# Mutating a minibinder against a Providencia YbaY family lipoprotein

The starting design was a helical minibinder of 65 residues, set against strands and neighbouring loops of a YbaY family lipoprotein from Providencia.

Target sequence: MSYFTHTPAYNINGNIYSHSYDIPENSTITLSLTSIQQNENNAKSNLDYSFKTKSAGRSIAFTVALPEEFQSKRYTLGMSARIEKDGELIMMSNKLSPIPENMSEVVLLL

Starting binder: DWFYREARKYSPVVQKILERMYELYEEGKFREIVRYLQENVDDPRDGERVHRVFRRYIEERRRRQ

Binder helices 2, 3 and 4 laid hydrophobic side chains over target Leu89, Ile90 and Met92. Around them, binder Arg31 and Arg61 formed salt bridges with target Asp48 and Glu88, respectively. All structures and outcomes here are computed predictions that have not been verified by measurement.

Each mutant was made from the baseline, the best design so far, and compared with it. Only improvements were carried forward.

## Phe30Tyr

Binder Phe30, in helix 3, rested against target Glu84, Glu88 and Leu89. Following Phe30Tyr, the binder was predicted to bind about as tightly as the baseline. Tyrosine kept those contacts and added a hydrogen bond to the backbone of target Gly87, suggesting that the shared ring mattered more than the hydroxyl.

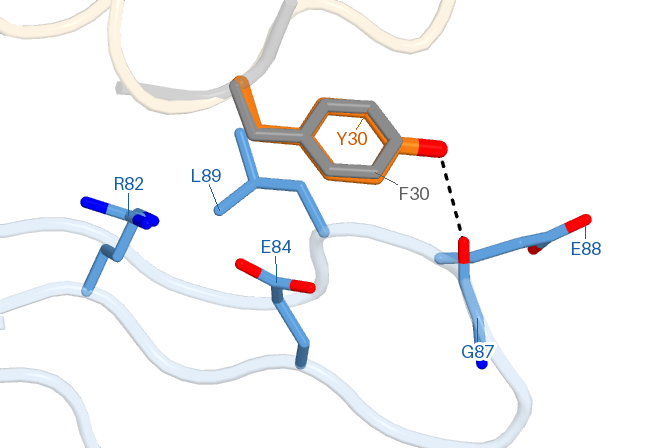
Phe30Tyr beside target Glu84, Gly87, Glu88 and Leu89, with the old side chain gray, the new one orange and target residues blue. Each close-up shows one of several predicted models, with close polar atoms joined by dashes; the text follows the consensus of the predictions, so the two can differ.

## Glu48Met

Binder Glu48, in helix 4, only grazed target Asn94. What Glu48Met did, basically, was reduce predicted binding. Methionine was just as marginal a neighbour to Asn94, so the contacts did not explain the loss.

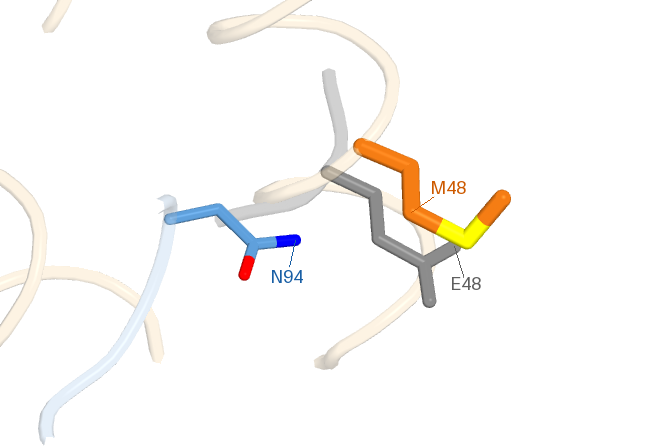
Glu48Met with target Asn94.

## Arg55Asn

Binder Arg55, in helix 4, brushed target Ser20, Tyr21 and Leu110. Arg55Asn left the design a weaker binder in the model. Asparagine gained a hydrogen bond to the backbone of target Met92, which apparently did not make up for arginine's reach or charge.

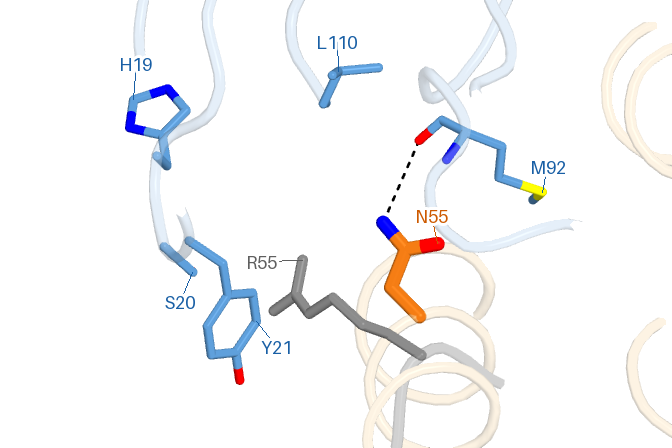
Arg55Asn with target Ser20, Tyr21, Met92 and Leu110.

## Leu37Lys

Binder Leu37, in helix 3, lay against target Asn94. With Leu37Lys, the binder was expected to bind more tightly, and this mutant became the baseline.

Lysine hydrogen-bonded to both the side chain and backbone of Asn94, although binder His51 and Phe54 lost their contacts with target Met92. A flexible hydrogen-bond donor probably suited this polar loop better than leucine, whose side chain cannot form such bonds.

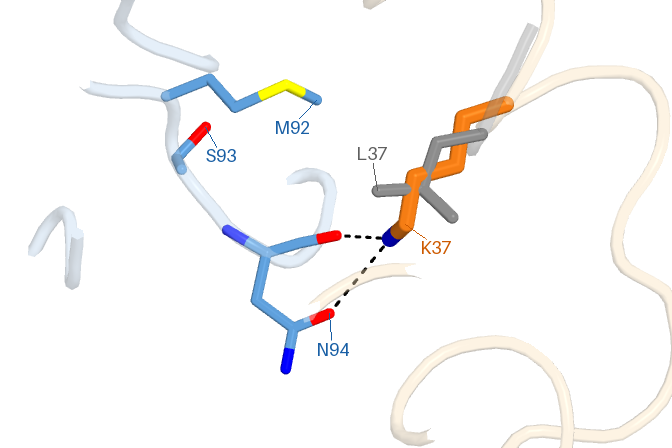
Leu37Lys with target Met92, Ser93 and Asn94.

## Phe30Glu

The ring of binder Phe30 covered target Glu84, Glu88 and Leu89. Phe30Glu sharply reduced predicted binding. The model could not place the mutant reliably, so its contacts were unknown. Removing the ring and setting a negative charge beside target glutamates plausibly cost both packing and electrostatic compatibility.

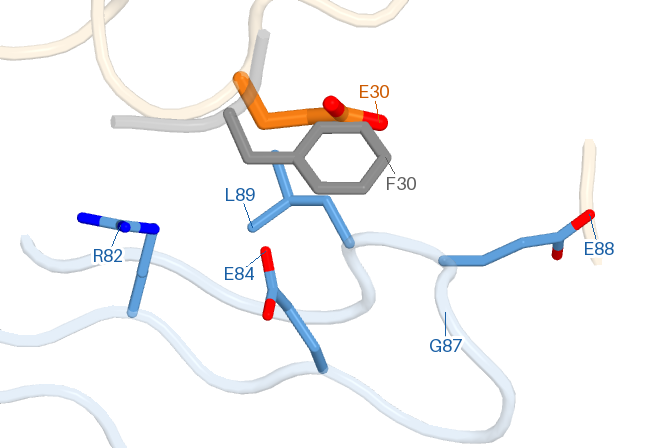
Phe30Glu with target Arg82, Glu84, Glu88 and Leu89.

## His51Asn

Binder His51, in helix 4, leaned on target Asn94. His51Asn left the design a much weaker binder by prediction.

Asparagine kept that contact and hydrogen-bonded to Asn94. However, binder Lys37 traded its bonds to Asn94 for one to the backbone of target Ser93, and binder Phe54 replaced Met21 against target Met92. The smaller side chain may have disturbed how the binder sat around this loop.

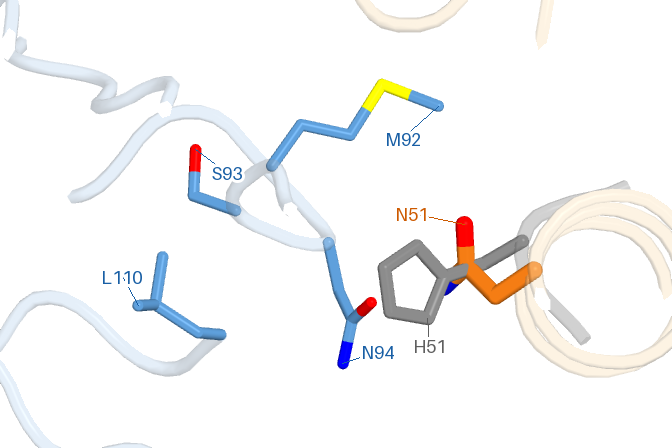
His51Asn with target Met92, Ser93 and Asn94.

## Tyr25Leu

Binder Tyr25, in helix 2, touched target Leu89 and hydrogen-bonded to its backbone. Following Tyr25Leu, the binder was predicted to bind less tightly. Leucine preserved the hydrophobic contact but had no hydroxyl for the backbone bond, a likely reason for the decline.

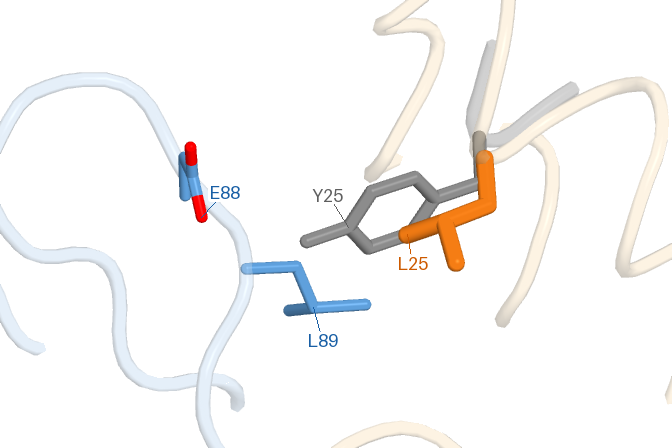
Tyr25Leu with target Glu88 and Leu89.

## Arg55Asn on the Lys37 baseline

Binder Arg55 now skimmed target His19, Ser20 and Leu110. The computed effect of Arg55Asn was again to reduce binding. This time asparagine only grazed target Met92 and Leu110, and such faint contacts offered no clear explanation.

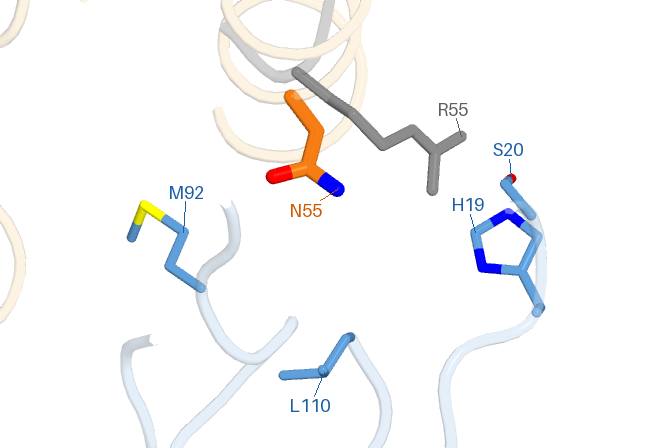
Arg55Asn with target His19, Ser20, Met92 and Leu110.

## Gln38Leu

Binder Gln38, in helix 3, hydrogen-bonded to target Ser80 and rested on target Leu96. Gln38Leu left the design about as good a binder in the model. Leucine gave up the bond and settled against target Lys95 and Leu96, so added packing may have offset the polar loss.

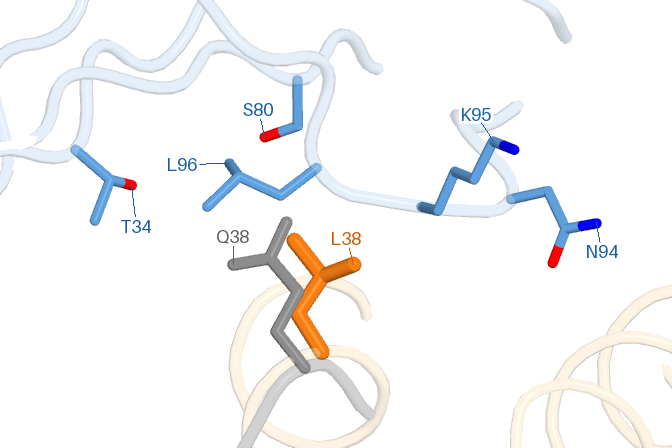
Gln38Leu with target Ser80, Lys95 and Leu96.

## Arg55Ile

Binder Arg55 lay at the fringe of target His19, Ser20 and Leu110. After Arg55Ile, the binder was expected to hold the target less tightly.

Isoleucine scarcely reached target Met92. Elsewhere, binder Tyr25 lost its bond to the target Leu89 backbone, and binder Arg61 lost its salt bridge to target Glu88. With polar and hydrophobic replacements both faring worse, arginine's length or charge seemed useful.

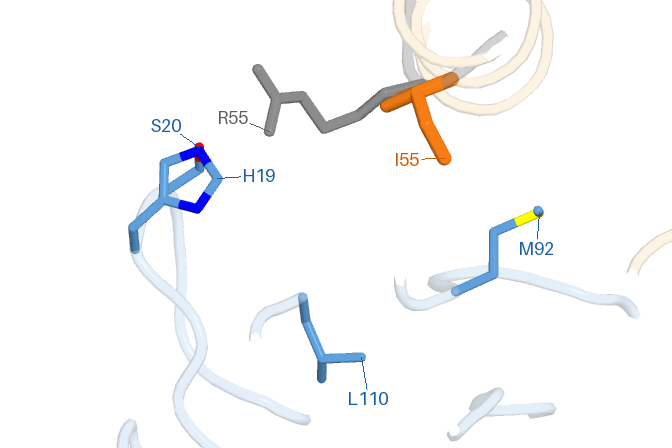
Arg55Ile with target His19, Ser20, Met92 and Leu110.

## Arg61Leu

Binder Arg61, in helix 4, formed a salt bridge with target Glu88. Arg61Leu lowered predicted binding. Leucine made no lasting contact with the target, which suggested that a long, positive side chain was needed to engage this acidic spot.

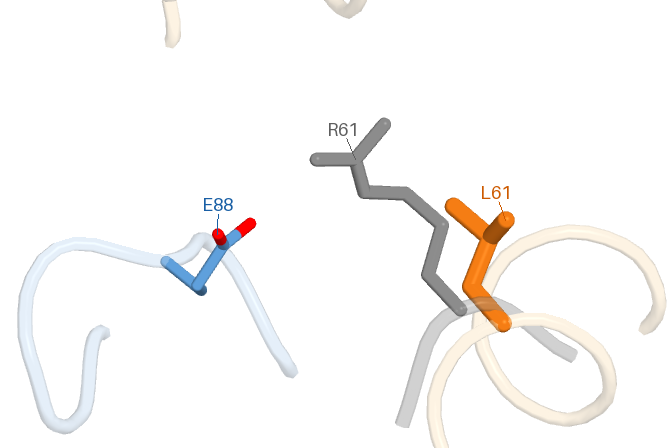
Arg61Leu with target Glu88.

## Ile33Val

Binder Ile33, in helix 3, sat against target Met92. Ile33Val made the design a stronger binder in the model, and it joined Lys37 in the baseline.

Valine touched target Leu89 as well as Met92, and binder His51 and Phe54 regained contact with Met92. Binder Lys37 kept only its backbone bond to target Asn94, while binder Ile58 left Leu89. Trimming a methyl group may have let the hydrophobic surfaces fit better, though His51 and Phe54 had also regained Met92 in mutants that brought no gain.

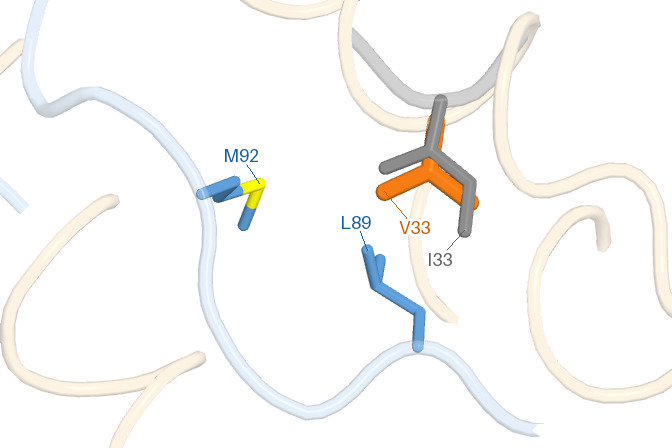
Ile33Val with target Leu89 and Met92.

## His51Asn on the Val33 and Lys37 baseline

Binder His51 now contacted both target Met92 and Asn94. Following His51Asn, the binder was predicted to bind less tightly. Asparagine again hydrogen-bonded to Asn94 but did not reach Met92, and binder Glu48 lost a bond it had acquired to Asn94. On both backgrounds, the small amide appeared a poor substitute for the histidine ring.

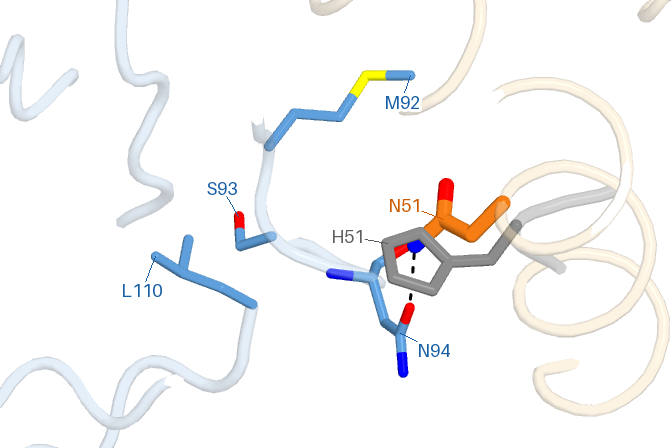
His51Asn with target Met92, Ser93 and Asn94.

## Pro44Glu

Binder Pro44, in helix 4, had no persistent contact with the target. Pro44Glu basically left predicted binding as it was. Glutamate formed a salt bridge with target Lys95, while binder Glu48 lost its bond to target Asn94. These changes may have cancelled, or the peripheral bridge may have been worth little.

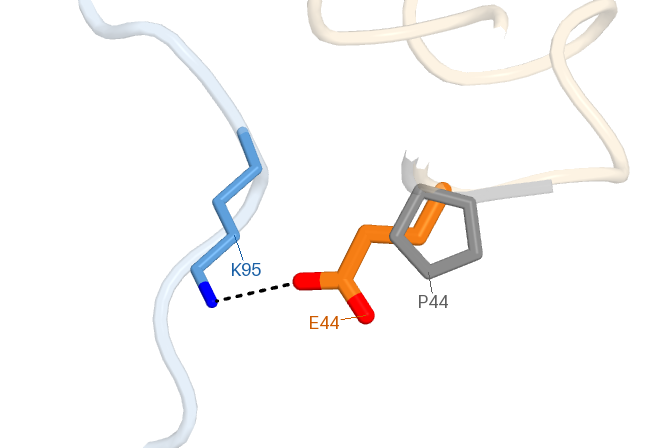
Pro44Glu with target Lys95.

## Ile58Leu

Binder Ile58, in helix 4, rested on target Ile90. Ile58Leu left the design an about equally good binder by prediction. Leucine reached target Leu89 as well as Ile90, while binder Val33 and His51 slipped off target Met92. The site seemed to accept either hydrophobic shape.

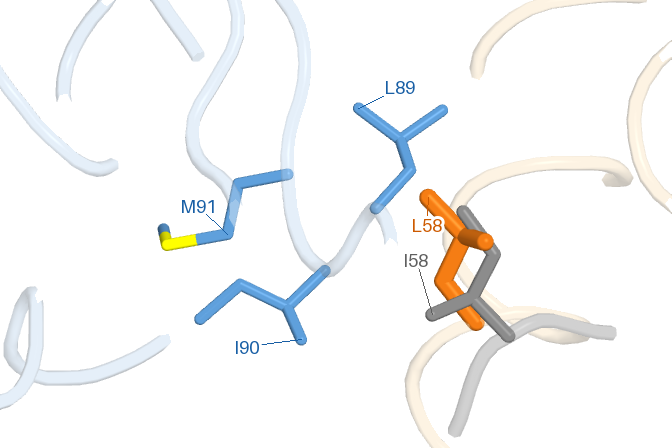
Ile58Leu with target Leu89, Ile90 and Met91.

## Ile58Asn

Binder Ile58 provided hydrophobic cover for target Ile90. With Ile58Asn, the binder was expected to bind less tightly.

Asparagine left Ile90, touching target Glu88 and hydrogen-bonding to the backbone of target Leu89. Binder Tyr25 and Lys37 both lost their bonds to the target backbone. Since leucine had been tolerated, losing hydrophobic character probably unsettled the fit.

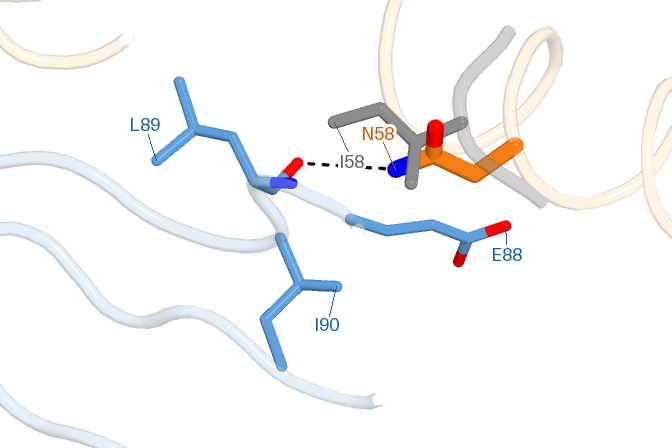
Ile58Asn with target Glu88, Leu89 and Ile90, the old binder overlaid on the new pose.

## The final design

The best design carried Ile33Val and Leu37Lys. It was predicted to bind far better than the starting design, and its interface was modelled with confidence.

Final binder: DWFYREARKYSPVVQKILERMYELYEEGKFREVVRYKQENVDDPRDGERVHRVFRRYIEERRRRQ

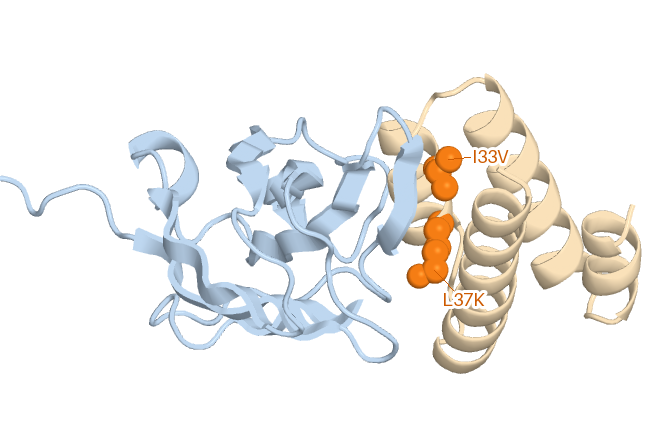
The final complex, with the target pale blue, the binder pale orange and the Ile33Val and Leu37Lys side chains as orange spheres.

## What this target wants from a binder

The predictions favored hydrophobic cover over target Leu89, Ile90 and Met92. On the binder, that meant phenylalanine or tyrosine at 30, valine over isoleucine at 33, and isoleucine or leucine at 58. Binder Val34 and Phe54 also lay against Met92, but were never varied.

Around that patch, the model favored binder Tyr25 bonding to the target Leu89 backbone, binder Lys37 and His51 at target Asn94, and binder Arg61 paired with target Glu88. Binder Glu48 and Arg55, which finally hydrogen-bonded to target Asn94 and Ser20 respectively, were better kept despite their faint early contacts. Binder positions 38 and 44 tolerated the replacements tried.

The predictions argued against a negative charge at binder position 30, a small amide at 51 or 58, shorter neutral side chains at 55, and leucine at 25 or 61. A new hydrogen bond or salt bridge did not by itself ensure better predicted binding, particularly when it displaced existing contacts.